# Side-chain swaps in a minibinder against an Activator of Hsp90 ATPase homologue

The target is Activator of Hsp90 ATPase homologue 1/2-like C-terminal domain-containing protein, from unclassified Chloroflexota.

Target sequence: MAADLENAHRISLSQRSGRAPVKTIRQTATIRGATPHDIYETIMDPKKHTKLSRQPTTVSRRVGGAFKVGHDLEGKNLKLTKDRRIVQTWRANNWPKGTYSKATFAFARAGGGTRVTFTQTGVPDQFYGEISQGWRDYYWKPLRKQFGSRGPEGR

Starting binder: MSYSSGYFDEYGDYVYEANEYQEEYIKIFEIVLDFFDEMFELAEKSGDKKLVEMLDKAYDKFLIFSPSV

This is the structural model for those sequences.
């Protein structure tokens, strides 16, 4: 009963506001052999990000500054905490006009590497699977290859 | 127990799709991270190296144990 009412209320608010359905991506990845600084710089440095994404990348190091990955992805920095956290607006060019998600990278030291906790809210439902898989394929996997010569350690 | 519906990938890292209860958890998670950002900023301005170190340790632990919270 209460869950049904809560769901009906949530659906009604979405319909009244005209908001398209969205989902949240939540992923963690451990990058062996990399420090939080290594990962932070790989995202925030245009040359390193270009090498990672294999797409020409521009990225400002200032809050409010823009980034662009290839011709497809763009956004702005909302919060930058050096070596710890990056918060950005984020969209692909084929998303509905004016539609942005919020992407957050948080970095923790974890044994001989870095644990990345990634959260992206406001991802349009129709693109969720593609974007979710994209983070694994184009960011976490290449990062592990770039830094992972040290390999995992047993605990 | 409040946990996401997800799976471990080929590297042993957790991946999940959030449901409505996980969305509320993620909002709280982000509020805590915003609080850490504010505390780091204040600690850096104060020049208190011990406080920064304590915040770093707490921050790391929070992130490492987040899926179990």
């Amino acid at each position: 009963m209460a869950a049904d009412l809560e769901n009906a209320h949530r659906i009604s608010l979405s319909q009244r506001s005209g908001r398209a359905p969205v989902k949240t991506i939540r992923q963690t990845a451990t990058i062996r052999g990399a420090t939080p600084h290594d990962i932070y710089e790989t995202i925030m440095d245009p040359k390193k990000h270009t090498k990672l994404s294999r797409q020409p990348t521009t990225v400002s190091r200032r809050v409010g500054g823009a980034f662009k990955v290839g011709h497809d992805l763009e956004g702005k920095n909302l919060k930058l905490t050096k070596d710890r956290r990056i918060v950005q607006t984020w969209r692909a060019n084929n998303w509905p006009k004016g539609t942005y998600s919020k992407a957050t990278f948080a970095f923790a030291r974890a044994g001989g590497g870095t644990r990345v906790t990634f959260t992206q809210t406001g991802v349009p439902d129709q693109f969720y699977g593609e974007i979710s898989q994209g983070w694994r394929d184009y960011y976490w996997k290449p990062l592990r290859k770039q830094f992972g010569s040290r390999g995992p350690e047993g605990r | 127990m409040s946990y996401s519906s997800g799976y471990f990938d080929e590297y042993g890292d957790y991946v999940y799709e959030a449901n409505e209860y996980q969305e509320e958890y993620i909002k709280i998670f982000e509020i805590v991270l915003d609080f850490f950002d504010e505390m780091f900023e204040l600690a850096e301005k104060s020049g208190d190296k011990k406080l920064v170190e304590m915040l770093d340790k707490a921050y790391d632990k929070f992130l490492i144990f987040s899926p179990s919270v």

All structures and effects described here are computed predictions for the binding interface, not measurements.

## 1. E23S, E41A, M54L, D56E

The E23S/E41A/M54L/D56E variant's predicted engagement with the target remains steady. Binder Glu56 keeps aspartate's salt bridge to target Arg84, suggesting that either acid fits. The shorter Ser23 loses a hydrogen bond to target Thr24, while binder positions 41 and 54 make no lasting contact. The starting design remains the template for further swaps.

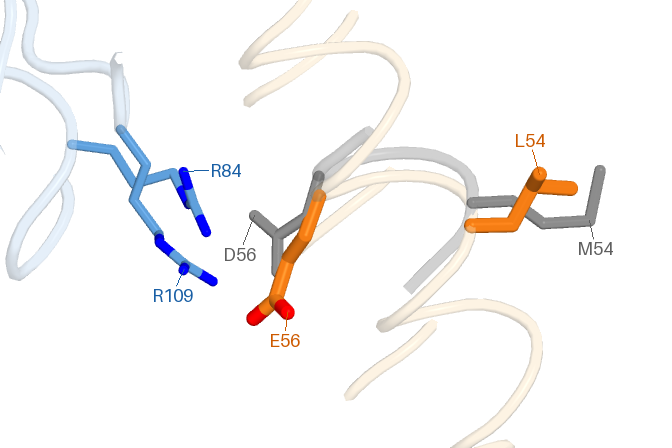
D56E and M54L with target Arg84 and Arg109; old side chains are gray, new ones orange and target residues blue. These views use one predicted model apiece and draw its polar contacts as dashes; a bond that most other predictions lack is treated as absent in the text.

## 2. V15N, Q22N, E24K, I64E

After V15N, Q22N, E24K and I64E, the binder is expected to bind more loosely. Polar replacements cost Val15 its packing against target Gln27 and Arg136, and Ile64 its packing against target Ala108, Ala110 and Arg115. Either loss could matter; the other swaps lie outside the interface. The template stands.

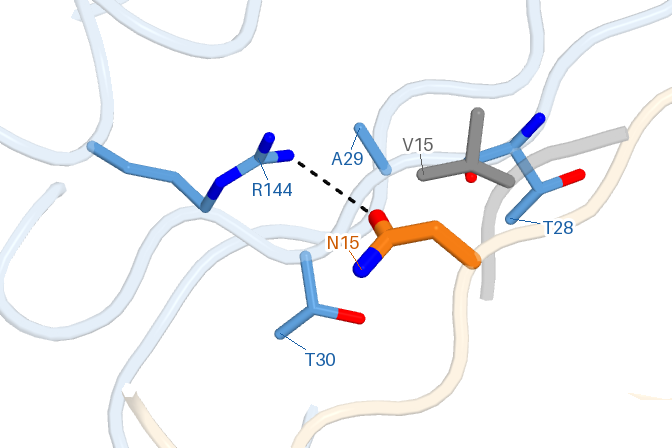
V15N with target Thr28, Ala29, Thr30 and Arg144, the old binder overlaid on the new pose.

## 3. Y59R

The predicted effect of Y59R on affinity is beneficial. On the binder's second helix, Arg59 retains tyrosine's packing against target Arg84 and its hydrogen bond to that residue's backbone. It also bonds to the backbone of target Phe107, plausibly because arginine offers several hydrogen-bond donors. Binder Glu53 gains a salt bridge to target Arg109. This variant becomes the template.

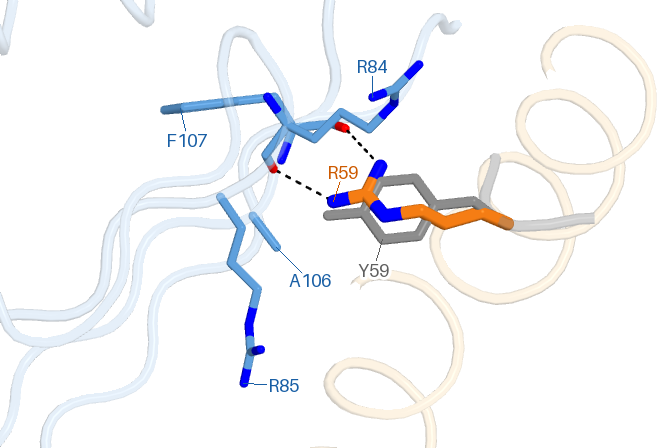
Y59R with target Arg84, Arg85, Ala106 and Phe107.

## 4. F29Y, L33K, R59K, D60L

For F29Y/L33K/R59K/D60L, the computed verdict is a severely impaired binder, and the template stands. The variant cannot be placed reliably, so explanations are tentative. L33K puts a positive charge where leucine lay against target Arg85, and D60L removes an acid paired with target Arg109.

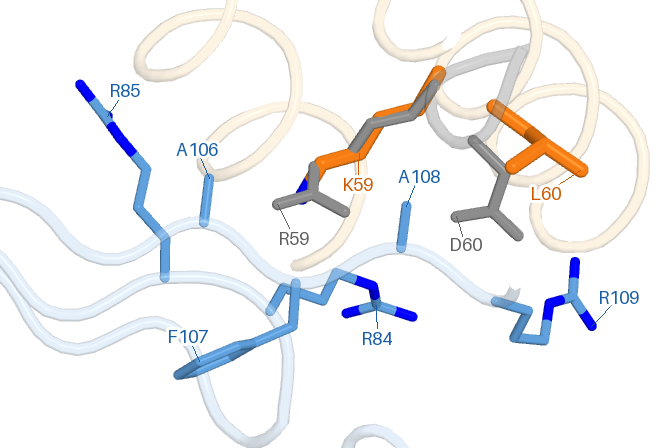
R59K and D60L overlaid on the earlier pose, with target Arg84, Phe107 and Arg109.

## 5. Y14G

With Y14G, the binder's modelled hold is essentially unchanged. In the template, loop residue Tyr14 only grazes target Arg26, Gln27 and Thr28, and glycine makes no lasting contact. The ring appears dispensable, although some contacts elsewhere disappear. The swap is not kept.

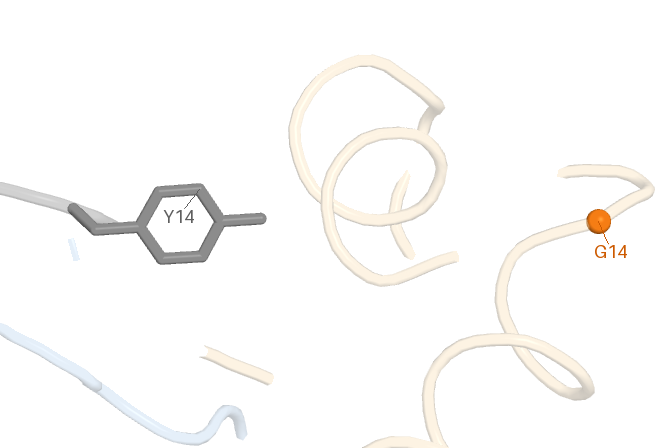
Y14G, the old binder overlaid on the new pose, with no target residue close enough to draw.

## 6. Y14Q

The Y14Q form is predicted to perform on a par with the template, which stays. Binder Gln14 forms a backbone-to-backbone hydrogen bond with target Thr28, a contact that needs no particular side chain. Binder Val15 gains packing against target Gln27, while binder Asp9 loses its salt bridge to target Arg136.

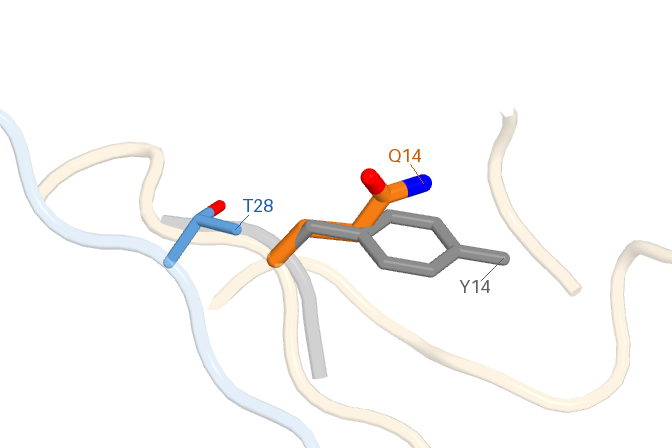
Y14Q with target Thr28.

## 7. Y14G, N19E, I26V

The Y14G/N19E/I26V variant's predicted engagement intensifies. On the binder's first helix, Val26 rests against target Thr119 and Thr121, where isoleucine met only Thr119. The pose shifts, and the binder's loop gains contacts with target Gln27, Thr28 and Trp140. Binder Glu19 has no stable partner. Since Y14G alone is neutral, the gain probably needs at least one other swap. All three enter the template.

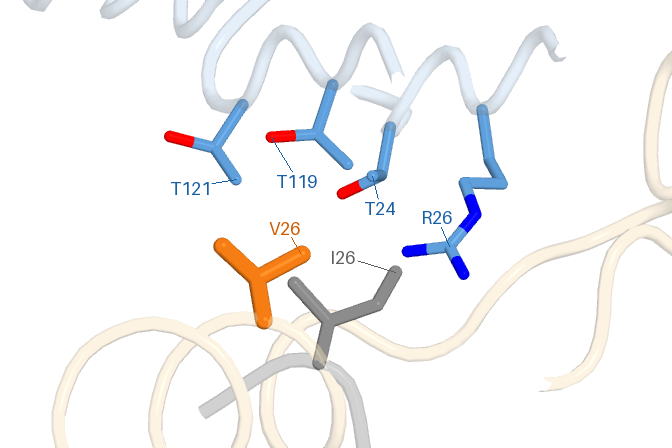
I26V with target Thr24, Arg26, Thr119 and Thr121.

## 8. D9E, Y11M, G14Q, L33Y

After D9E, Y11M, G14Q and L33Y, the binder is expected to bind far more loosely, and no dependable pose emerges. The three loop positions have little target contact in the template, whereas binder Leu33 lies against target Arg85. A bulkier tyrosine might crowd that site. The template stands.

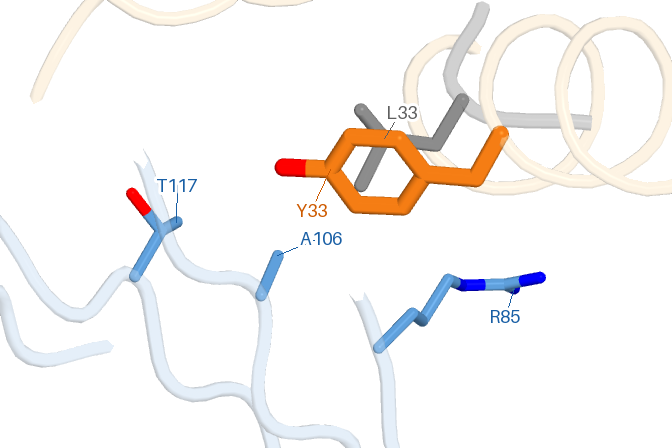
L33Y with target Arg85, Ala106 and Thr117.

## 9. E23S, V26R, F40Y, L63V

The predicted effect of E23S/V26R/F40Y/L63V on affinity is strongly detrimental. The binder adopts a different pose, and these positions give up packing against target Arg84, Ala106, Ala108, Thr119 and Thr121. Binder Arg26 sits near the like-charged target Arg62, and binder Val63 meets target Lys76 and Leu78. The lost packing may explain the decline. No swap is kept.

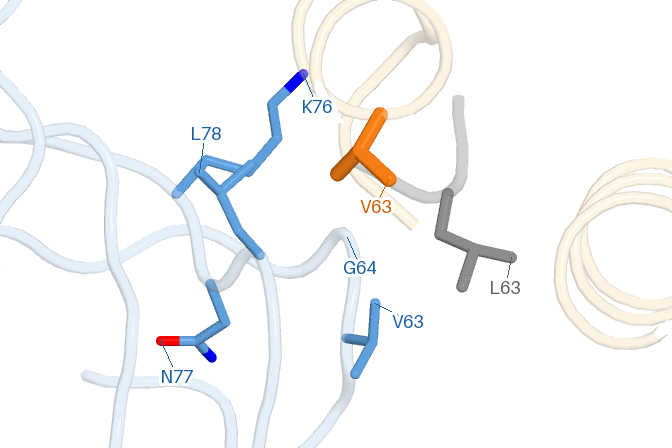
L63V with target Val63, Lys76 and Leu78, the old binder overlaid on the new pose.

## 10. R59Y, I64K, S68L

For R59Y/I64K/S68L, the computed verdict is a greatly impaired binder. Restoring Tyr59 removes the bond to target Phe107, which probably contributes, given variant 3. Binder Lys64 loses isoleucine's packing and only brushes target Arg115, another positive residue. Binder Leu68 finds no partner. The template stands.

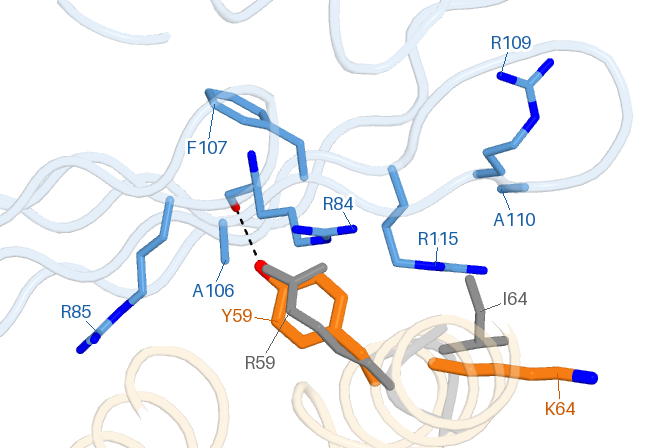
R59Y and I64K with target Arg84, Phe107, Ala110 and Arg115.

## 11. Y21E, P67Y, V69Y

With Y21E, P67Y and V69Y, the modelled hold loosens. Binder position 21 loses its contacts with target Thr24 and Arg26. In a shifted pose, binder Tyr67 meets target Thr28, and the backbone of Tyr69 takes over its bond to target Arg26. The loop contacts gained in variant 7 vanish, perhaps outweighing the new ones. The template stays.

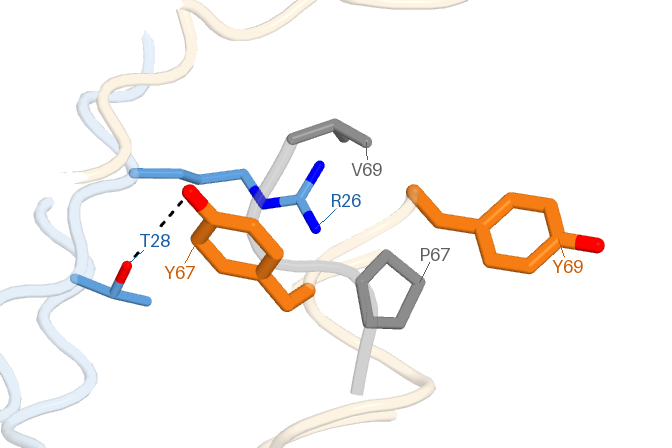
P67Y and V69Y with target Arg26 and Thr28.

## 12. V15N, Y21L, F29V, S66T

The V15N/Y21L/F29V/S66T form is predicted to outperform the template and replaces it. The swapped residues' own contacts do not explain this: binder positions 15, 21 and 29 lose packing, and Thr66 only skims target Arg115. The benefit may come from a shifted pose, in which binder Glu19 lies against target Lys23 and hydrogen-bonds to target Thr24. V15N also occurs in variant 2, so it does not dictate the outcome alone.

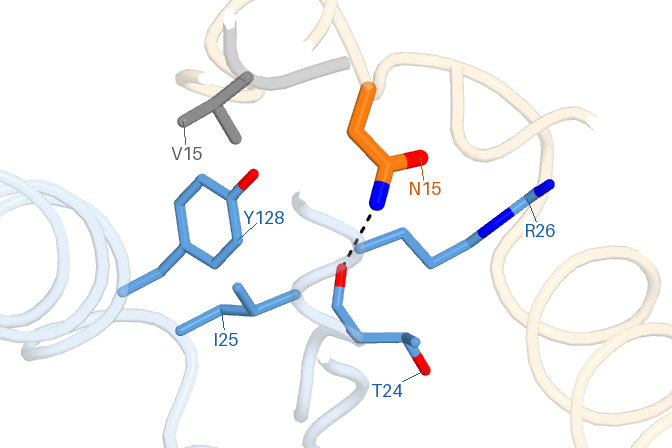
V15N with target Thr24, Ile25, Arg26 and Tyr128, the old binder overlaid on the new pose.

## 13. Y11W, N15S, E53Q, R59W

The Y11W/N15S/E53Q/R59W variant's predicted engagement fades. Binder Trp59 still bonds to the target backbone at Phe107, but no longer at Arg84. Neutral Gln53 loses the salt bridge to target Arg109, and Trp11 loses tyrosine's packing against target Arg136. Any of these could contribute, as could a shift in pose. The template stands.

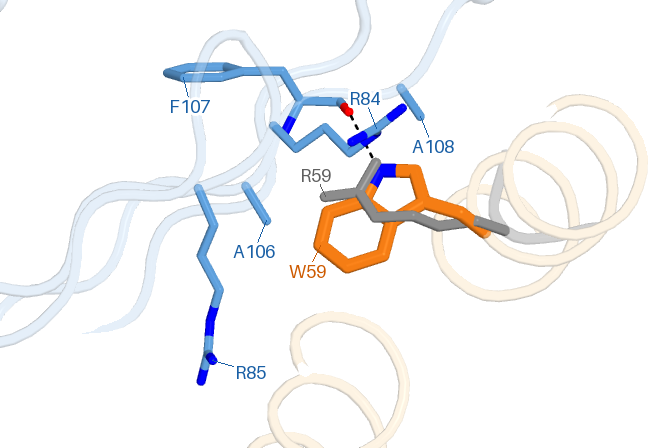
R59W with target Arg84, Arg85, Ala106, Phe107 and Ala108.

## 14. S4L, K27E, S68K

After S4L, K27E and S68K, the binder is expected to bind much more loosely. None of these positions has a lasting target contact before or after, so the cause is unclear. It may be indirect: the pose shifts, and binder Asp60 and Leu63 lose packing against target Arg109 and Ala108, respectively. No swap is kept.

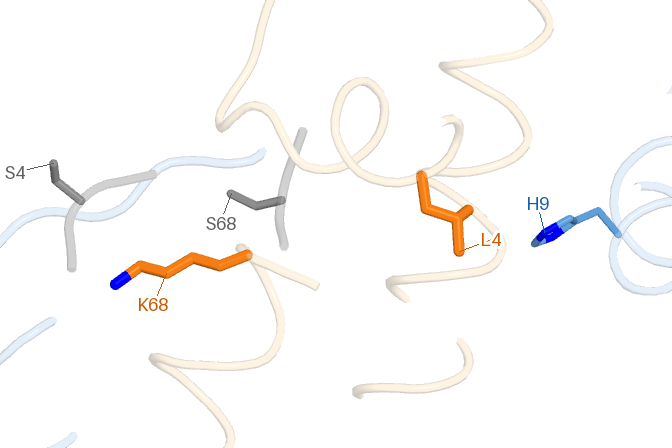
S68K and S4L with target His9, the old binder overlaid on the new pose.

## 15. D9Q

No effect on affinity is expected from D9Q. Binder Asp9 only grazes target Thr28, and glutamine finds no stable partner. The pose shifts and the loop trades contacts elsewhere, but this charge appears unnecessary. The template stays.

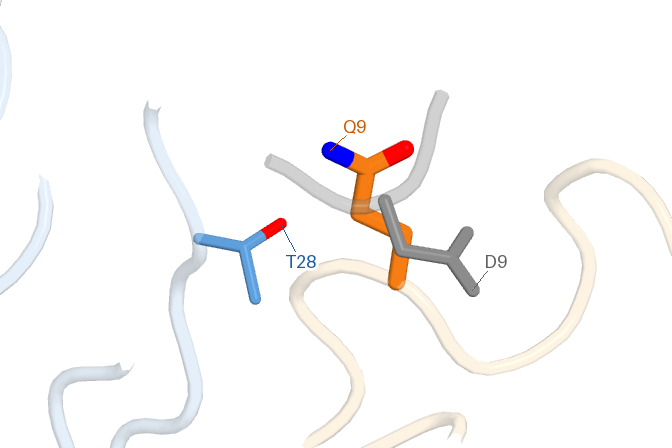
D9Q with target Thr28.

## 16. E10L, Q22Y, D34V, E44S

For E10L/Q22Y/D34V/E44S, the computed verdict is a severely impaired binder with no trustworthy pose. In the template, Asp34 pairs with target Lys79 and Arg85, and Glu44 with target Arg84. Removing these acids plausibly spoils the charge match, although binder Glu10 and Gln22 also supply hydrogen bonds. The template stands.

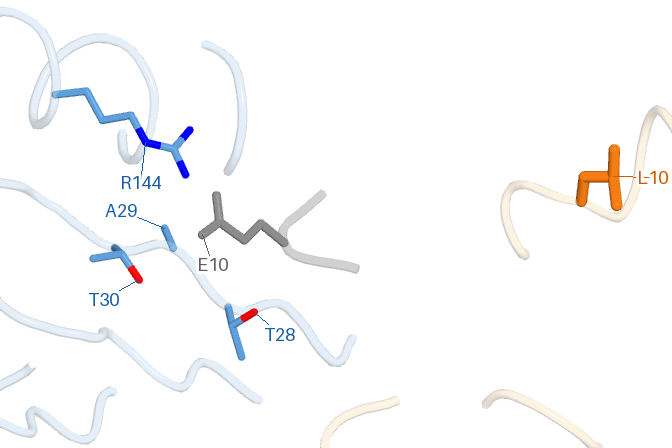
E10L overlaid on the earlier pose, with target Thr28, Ala29, Thr30 and Arg144.

## 17. E10N, E17Y, D34E, S68N

With E10N, E17Y, D34E and S68N, the modelled hold loosens sharply. Binder Glu34 keeps its charge but loses the salt bridges to target Lys79 and Arg85, suggesting that length matters here. Binder Asn10 also loses the backbone bond to target Thr28, so the causes cannot be separated. Binder Asn68 gains packing against target Arg26, while Tyr17 stays unengaged. No swap is kept.

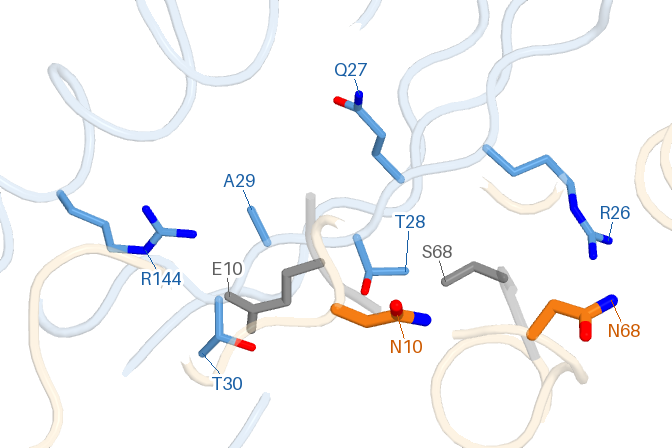
S68N and E10N with target Arg26, Thr28 and Arg144.

## Final design and target preferences

Variant 12 is the best design, with predicted binding far better than the start and a confidently modelled interface. It carries Y14G, V15N, N19E, Y21L, I26V, F29V, Y59R and S66T.

Final binder: MSYSSGYFDEYGDGNYEAEELQEEYVKIVEIVLDFFDEMFELAEKSGDKKLVEMLDKARDKFLIFTPSV

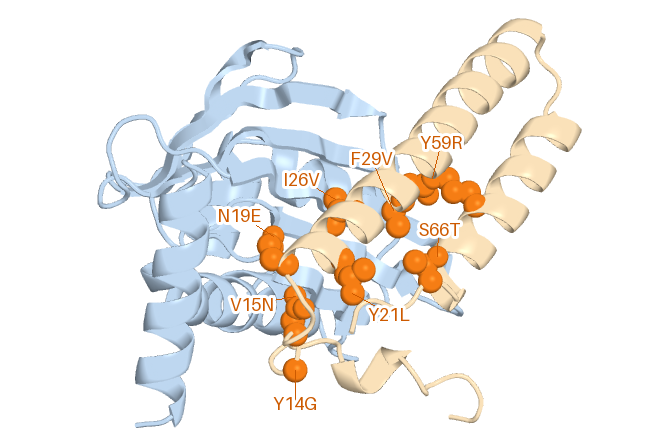
The final complex, with the target pale blue, the binder pale orange and side chains that differ from the start as orange spheres.

The predictions favor acidic helices laid against the target's basic strands. Binder Glu30 pairs with target Lys102, binder Asp34 and Asp37 with target Arg85, binder Glu44 and Asp56 with target Arg84, and binder Glu53 and Asp60 with target Arg109. Arginine at binder position 59, linking the target backbone at Arg84 and Phe107, is the only gain traced to a single swap.

The favored design also has nonpolar side chains at binder positions 26, 33, 40, 63 and 64, packed against target threonines, alanines and arginines. Polar binder residues Glu19 and Gln22 hydrogen-bond to target Thr24 and Arg26, while binder loop positions 9 and 14 tolerate the single swaps tried.

The predictions disfavor removing the paired acids, lengthening binder Asp34, replacing binder Arg59, or placing positive charge at binder positions 26, 33 or 64. Each of these cautions is inferred from variants with several swaps.